Researcher: What surface of the target does this nanobody cover? The target is the phosphate uptake regulator PhoU from Methylomonas, or possibly one domain of it.

Target sequence: MAIHTGNIIQQPRLHYFDGELGCLHGLLLEMTEQLILQLEQTLHALDYADMALALSVIERDVKINAYHAKIETEVRGVLGRQGTLANDLRTVLRISNIADALEKTGNEITDFAARIPALTLRDQSEKPELLTDIFNIGGLIKIMLNKMTAVLESRDSNQAYKLMHYGLHCETQVQEGIKQQLALVLQNPELLDPALDALYILKTLERCSEHCRKIAGYLIFMLDSIDIRGYLHAEPIRT

Starting nanobody: EVQLVESGGGVVQPGGSLRLSCVASRIEFEFKGMAWYRQTPGNQRDWLATIITDGMSRYADSVKGRFTVSRDNAKNTVYLQMNSLRPEDTALYYCRDNNRKYWGQGTLVTVSS

Predicted starting complex, target first:
Amino acid sequence: MAIHTGNIIQQPRLHYFDGELGCLHGLLLEMTEQLILQLEQTLHALDYADMALALSVIERDVKINAYHAKIETEVRGVLGRQGTLANDLRTVLRISNIADALEKTGNEITDFAARIPALTLRDQSEKPELLTDIFNIGGLIKIMLNKMTAVLESRDSNQAYKLMHYGLHCETQVQEGIKQQLALVLQNPELLDPALDALYILKTLERCSEHCRKIAGYLIFMLDSIDIRGYLHAEPIRT
Amino acid sequence: EVQLVESGGGVVQPGGSLRLSCVASRIEFEFKGMAWYRQTPGNQRDWLATIITDGMSRYADSVKGRFTVSRDNAKNTVYLQMNSLRPEDTALYYCRDNNRKYWGQGTLVTVSS
Repeated sequence: MAIHTGNIIQQPRLHYFDGELGCLHGLLLEMTEQLILQLEQTLHALDYADMALALSVIERDVKINAYHAKIETEVRGVLGRQGTLANDLRTVLRISNIADALEKTGNEITDFAARIPALTLRDQSEKPELLTDIFNIGGLIKIMLNKMTAVLESRDSNQAYKLMHYGLHCETQVQEGIKQQLALVLQNPELLDPALDALYILKTLERCSEHCRKIAGYLIFMLDSIDIRGYLHAEPIRT
Repeated sequence: EVQLVESGGGVVQPGGSLRLSCVASRIEFEFKGMAWYRQTPGNQRDWLATIITDGMSRYADSVKGRFTVSRDNAKNTVYLQMNSLRPEDTALYYCRDNNRKYWGQGTLVTVSS
């Protein structure tokens, strides 16, 4: 019975690429943390009718774009070197996909924030249910983004599956929220304009959830690549 | 179908306190906002408080500062802590999820001297 041994070449490369992949992971984590802040401040601005905070969220989207640009620069650097292993290429491409989805999520949060002035001009005390679905779905996306940081920090793929599960429920809640906006207008037609703004925000949050589900898939695939490299380095036997 | 079971109602003197509970079953509770309402005879149900999935809460002006909503996802339960109760708080109290399809039986709160 022959026992496979022979990944000597990968040992030095594994440590080297772990360092660069570690830097890229750190940038993804920072980018995700900035998104959480943007969403929290947007929800706070809606709750308190704070138009200045909403505008500052919009202004800070440049930080998300800067993280994206920095990640793409580092990805191009890795792709441009000779001797890059196929697993490292797959991992780097998934990191690029995640960064793209995070930037799109940032754009959606900015679009949400841009709608807050129109909504804050309405008296919400008589129809608290107008905003309830926005706050509920925004909370789900915040939970999803926090699970994303947990995956990046712990490398625990179970959290990525939980993230995907949350995304499916978030999509269901968006569809119910759309029905509720229509029901409110049918009962009270003067609510048409704020309900249209709320509907737009609900669709924006739906797109956030879709991006987060894509990220969950990329994280699962990326973790499998990392696990394969670790096992090949440490153990010569495969069965 | 969703089941909502309110409890904790009773008779209390003005200025007293009560804590209401609502256990929700056959619901994906952790993904739902939960709300409290109350109703007096001959009137519509009035919204009181909402707690959403991340624990953020909102209150009607009539109860802000006196009532506190909380949730325990492990128990599929939402709570309403009612302090500084007044005779006008006498009502049948209901909880509801954010899809607003079902009502429970309610729990009666009576505030009388």

Modeller: It covers a helical surface that mixes exposed hydrophobic side chains with polar and charged ones. The binder's CDR1 loop lies against target Y166 and H169, CDR2 covers target F135 through K142, and CDR3 reaches target D133, Q173 and Q180. Every structure and effect on binding here is computed from predicted interfaces, and none is measured. Numbering is sequential along each chain, with no antibody scheme, and substitutions are always in the binder.

Researcher: What does M56I in CDR2 do?

Modeller: It gives a much poorer predicted binder than the starting design. M56 rests against target F135, whereas isoleucine loses that contact and only grazes target K142. Both side chains are hydrophobic, so the likely difference is shape: the shorter, branched isoleucine may not reach the ring as flexible methionine does.

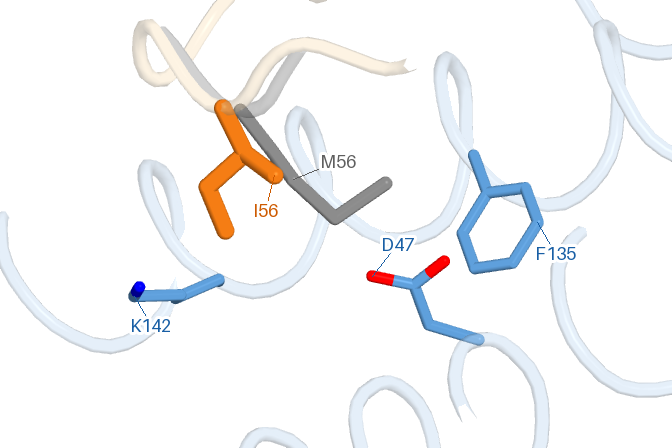
M56I near target D47, F135 and K142, with the old side chain gray, the new one orange and target residues blue. Dashes in these pictures mark polar contacts in a single prediction; the text goes by what most predictions agree on, which may be fewer bonds.

Researcher: And F31T in CDR1 with D54L in CDR2?

Modeller: The pair is strongly disfavored by the calculation. In the start, F31 lies against target L140, Y166 and H169, while D54 forms a salt bridge with target K142. The variant cannot be placed reliably, so its contacts are unknown. Losing the ring, the charge or both could be responsible.

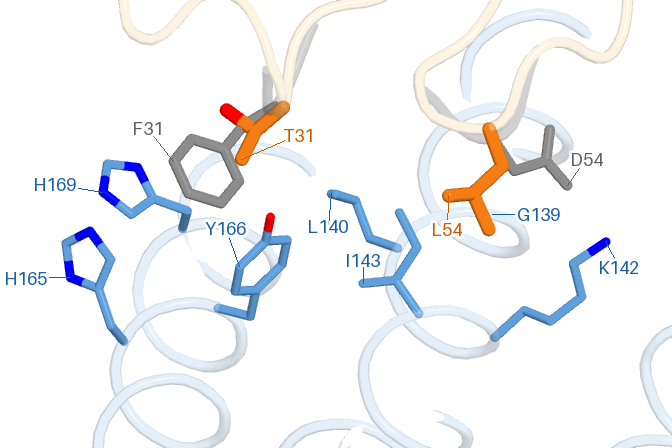
F31T and D54L laid onto the earlier design's pose, near target L140, K142, Y166 and H169.

Researcher: How does N98L in CDR3 compare with the start?

Modeller: The modelled interface deteriorates sharply. N98 hydrogen-bonds to target D133 and Q173. Leucine is similar in size but its side chain cannot make those bonds, and it leans on target T132 and N136 instead. Hydrogen bonds from binder E30 to target Y166 and binder R100 to target Q180 also disappear, suggesting a wider disturbance.

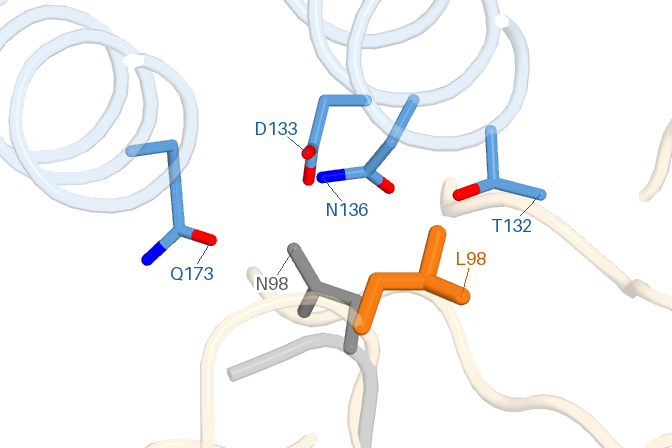
N98L with target T132, D133, N136 and Q173.

Researcher: What about K32S in CDR1?

Modeller: That design is expected to be a much weaker binder than the start. K32 lies along target Q173, and with serine the prediction finds no dependable arrangement of the complex. Serine may be too short to supply the packing offered by lysine's long chain.

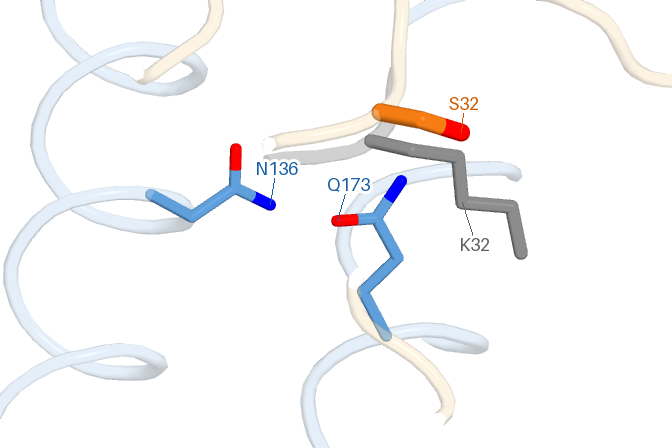
K32S with target N136 and Q173.

Researcher: What happens with F31W alone?

Modeller: It is predicted to be very damaging. Tryptophan still touches target L140, Y166 and H169, but the hydrogen bond from this position's backbone to target N136 is gone. The larger ring system may displace the loop, so aromatic character alone does not seem sufficient.

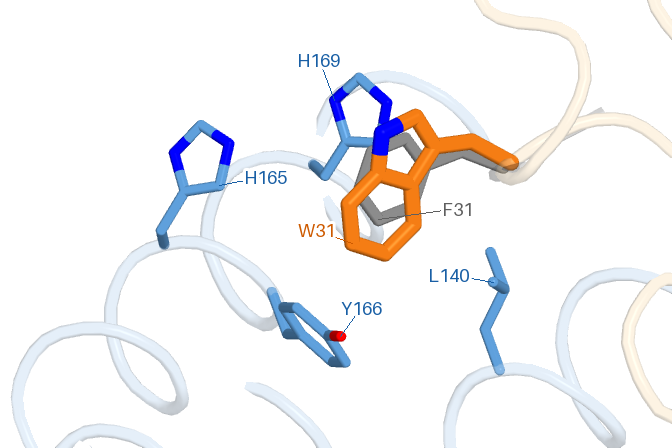
F31W among target L140, H165, Y166 and H169.

Researcher: And E28M with F31L, both in CDR1?

Modeller: This is a far poorer predicted binder than the start. E28 and F31 both touch target H169, and their replacements leave no trustworthy pose to inspect. Leucine keeps hydrophobic character without the flat ring, and methionine removes a charge, but their effects cannot be separated.

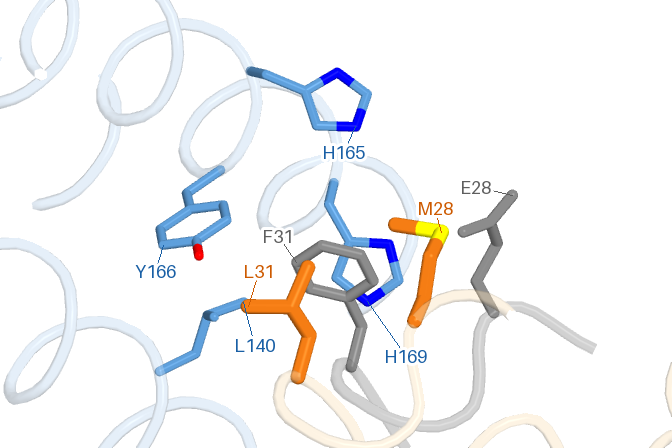
F31L and E28M near target L140, H165, Y166 and H169.

Researcher: How does F31T fare alongside R58F in CDR2?

Modeller: The calculation heavily disfavors it. R58 forms a salt bridge with target D47 and rests on target F135. Phenylalanine could in principle keep the packing, but cannot pair with the acid. The ring at binder position 31 is also gone and the variant's placement is uncertain, so neither substitution can be singled out.

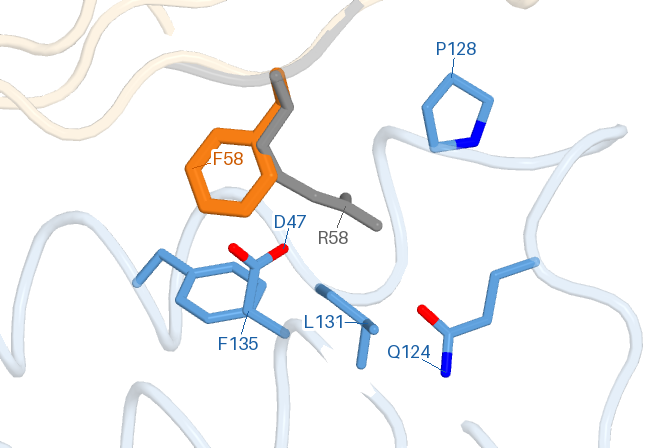
R58F laid onto the earlier design's pose, near target D47, P128, L131 and F135.

Researcher: What do N99F and R100Y do in CDR3?

Modeller: Together they are predicted to be highly damaging. N99 touches target E176 and bonds through its backbone to target Q180, while phenylalanine sits against target Q173 and E176. R100 has a salt bridge to target D133 and a hydrogen bond to target Q180, but tyrosine finds no stable partner. Binder N98 also loses its bond to target D133. Binder F31 gains contacts with target H165 and Q173, which apparently do not offset the polar losses.

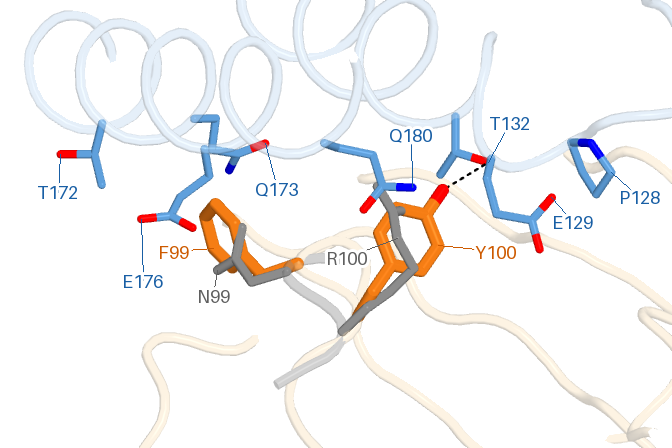
N99F and R100Y near target E129, Q173, E176 and Q180.

Researcher: And F31L with T53R in CDR2?

Modeller: A much weaker binder than the start is expected. T53 hydrogen-bonds with target N136 and touches target L140, which binder F31 also contacts. Arginine may be too bulky there, but the variant has no reliable pose, and the missing phenylalanine could equally explain the result.

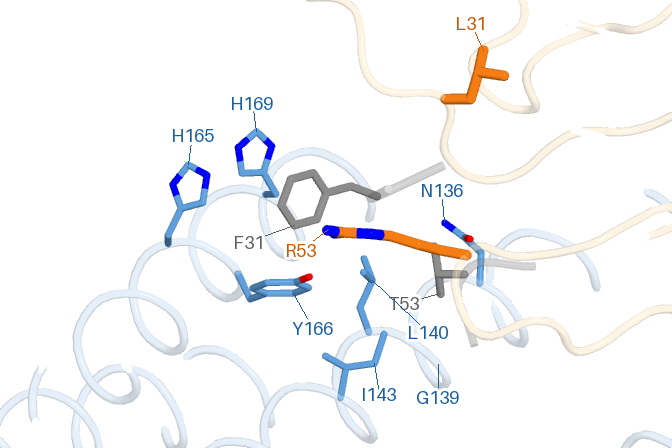
T53R and F31L laid onto the earlier design's pose, near target N136, L140, Y166 and H169.

Researcher: What does I52T in CDR2 do?

Modeller: It is predicted to be advantageous, and this design replaces the start as the running best. Threonine touches target F135 and N136 just as isoleucine does, while binder T53 loses its hydrogen bond to the backbone of target N136. The contacts do not explain the gain, though a smaller, more polar branched residue may sit more comfortably beside the asparagine.

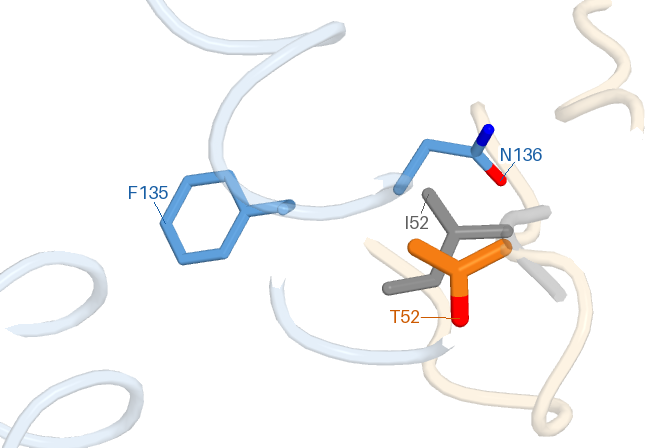
I52T with target F135 and N136.

Researcher: With T52 carried forward, what about K32Y and T53P?

Modeller: The modelled interface improves greatly, and both join the running best. Tyrosine keeps lysine's contact with target Q173 and adds packing and a hydrogen bond to target H169. Proline rests on target N136 and L140, giving up threonine's backbone bond to the asparagine.

Elsewhere, binder F31 gains packing with target H165 and a backbone bond to target Q173, and binder N98 now touches target N136. Hydrogen bonds from binder G33, Y37 and N98 to target N136, E129 and D133, respectively, are lost. Tyrosine may cover the histidine better and proline may stiffen CDR2, but neither can be credited alone.

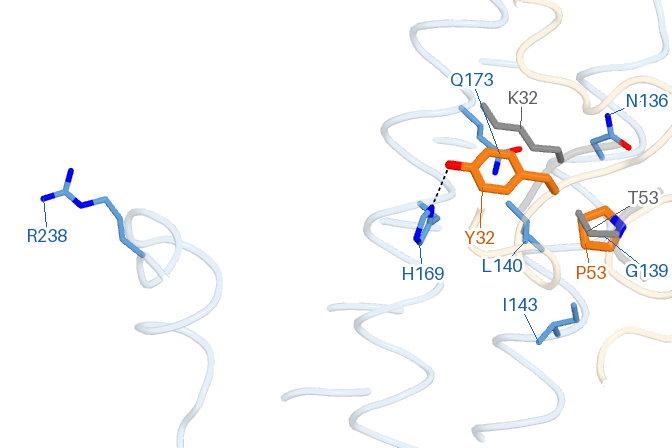
K32Y and T53P near target N136, L140, H169 and Q173.

Researcher: How do F31M and T52Q fare on that background?

Modeller: They give a poorer predicted binder than the running best. Methionine keeps the packing with target H165, Y166 and H169, but its backbone bonds to target H169 instead of Q173. Glutamine keeps threonine's contact with target F135 and loses target N136. Binder E28 also lets go of target H169, and binder E30 loses its bond to target Y166, hinting at a CDR1 shift that either substitution could cause.

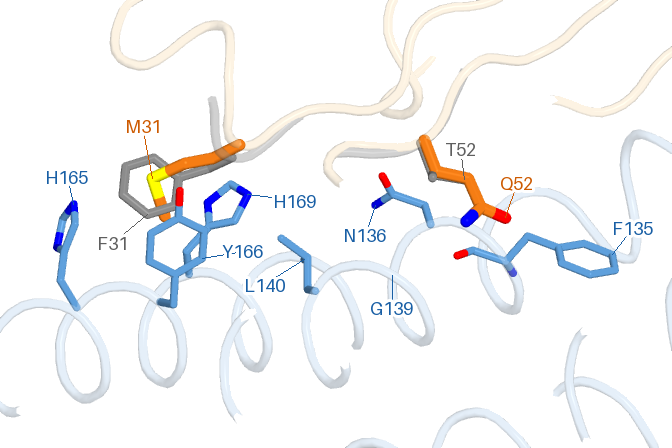
F31M and T52Q near target F135, N136, H165, Y166 and H169.

Researcher: And E28L with R100Q?

Modeller: The modelled interface deteriorates markedly. Leucine still touches target H169 but lacks glutamate's hydrogen bond to it. Glutamine makes no lasting contact, where arginine pairs with target D133 and touches target Q180. Binder Y32 also loses its packing with target H169, and binder N98 its contacts with target N136 and Q173. Both replacements of R100 detach from the target, suggesting that its length and charge matter, although neither appears alone.

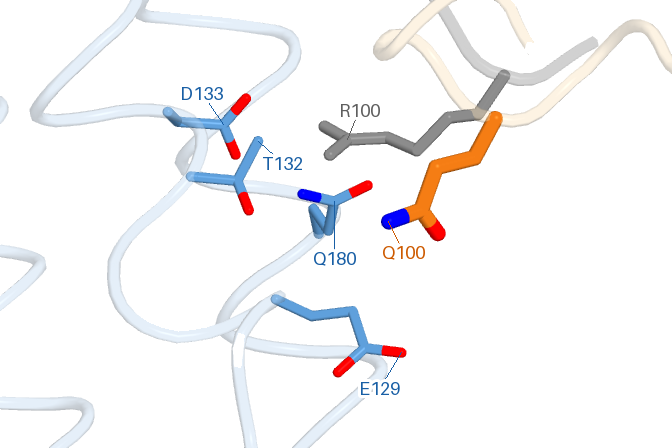
R100Q with target E129, T132, D133 and Q180.

Researcher: What about E30T in CDR1 with D54N?

Modeller: That design is expected to be a far weaker binder than the running best. E30 hydrogen-bonds to target Y166 and lies against it, while the shorter threonine scarcely reaches it. Asparagine preserves aspartate's packing with target G139 and I143 but loses the salt bridge to target K142. Each loop thus gives up a polar interaction.

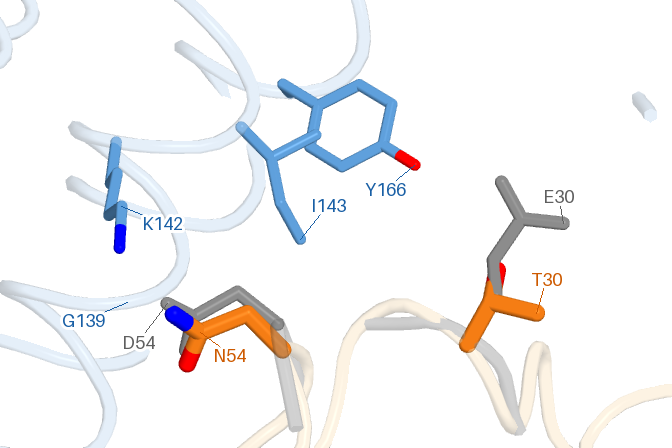
D54N and E30T near target G139, K142, I143 and Y166.

Researcher: What does D54N do by itself?

Modeller: It is disfavored by the calculation, though less severely than the pair. Again the packing survives and the salt bridge to target K142 goes, while binder framework residue Y37 regains its bond to target E129. Asparagine is nearly aspartate's shape, so the charge probably matters. The comparison also suggests that E30T adds a cost in the paired design.

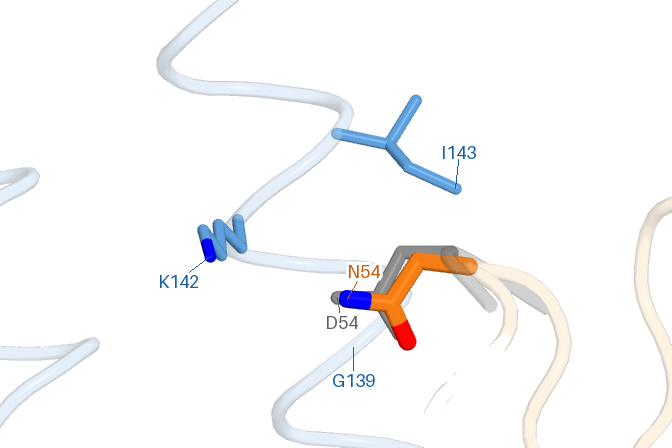
D54N with target G139, K142 and I143.

Researcher: And M56Y?

Modeller: It is predicted to be tolerated, with essentially no change, so the running best keeps methionine. M56 here touches target D47 and F135. Tyrosine retains both and adds a hydrogen bond to the aspartate, without evident benefit. Set beside M56I, this suggests that reaching target F135 matters more than the extra bond.

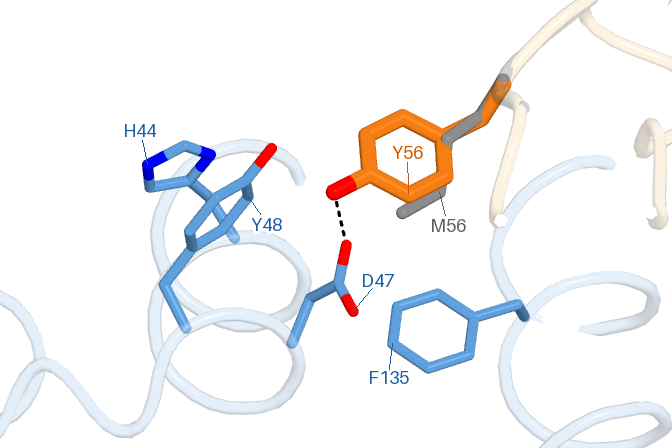
M56Y with target H44, D47, Y48 and F135.

Researcher: How does N98K fare?

Modeller: It gives a poorer predicted binder than the running best. N98 touches target N136 and hydrogen-bonds to target Q173, whereas lysine lies against target E129 and T132. Like leucine, it loses the bond to target Q173, so a short amide seems better matched to this spot.

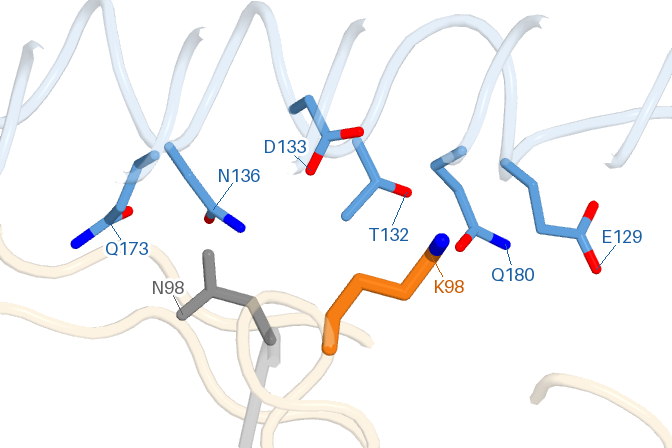
N98K near target E129, T132, N136 and Q173.

Researcher: Which design is best overall?

Modeller: The one carrying K32Y, I52T and T53P. It is expected to be a much stronger binder than the start, and its interface is predicted with confidence.

Final nanobody: EVQLVESGGGVVQPGGSLRLSCVASRIEFEFYGMAWYRQTPGNQRDWLATITPDGMSRYADSVKGRFTVSRDNAKNTVYLQMNSLRPEDTALYYCRDNNRKYWGQGTLVTVSS

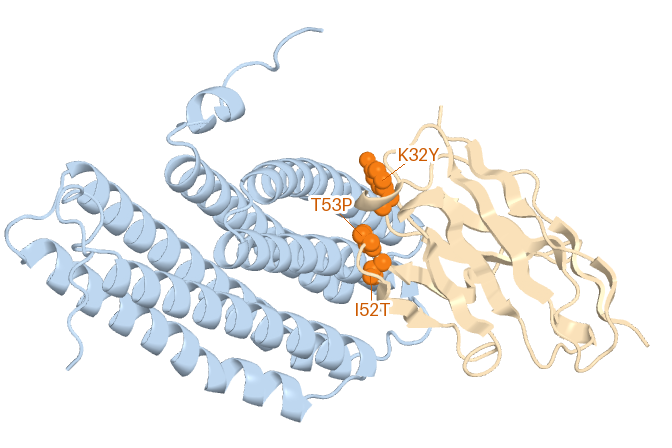
The whole final complex, with the target pale blue, the binder pale orange and the side chains changed by K32Y, I52T and T53P as orange spheres.

Researcher: So what does this target want from a binder?

Modeller: The predictions favor close packing supported by specific polar pairs. In CDR1, they favor F31 against target H165, Y166 and H169, with Y32 alongside and E28 and E30 hydrogen-bonding to that patch. In CDR2, they favor compact T52 and P53 over target N136, although the evidence for P53 and Y32 is joint. Binder position 56 appears to need enough reach for target F135, which methionine and tyrosine both provide.

They also favor keeping binder D54, R58 and R100 opposite target K142, D47 and D133, respectively, and the amide of binder N98 at target Q173. Of those salt bridges, only the first is probed by a single substitution. The changes to avoid are neutralizing these charges, shortening binder positions 32 and 56, and replacing F31 or N98, since every design that does so is a poorer predicted binder.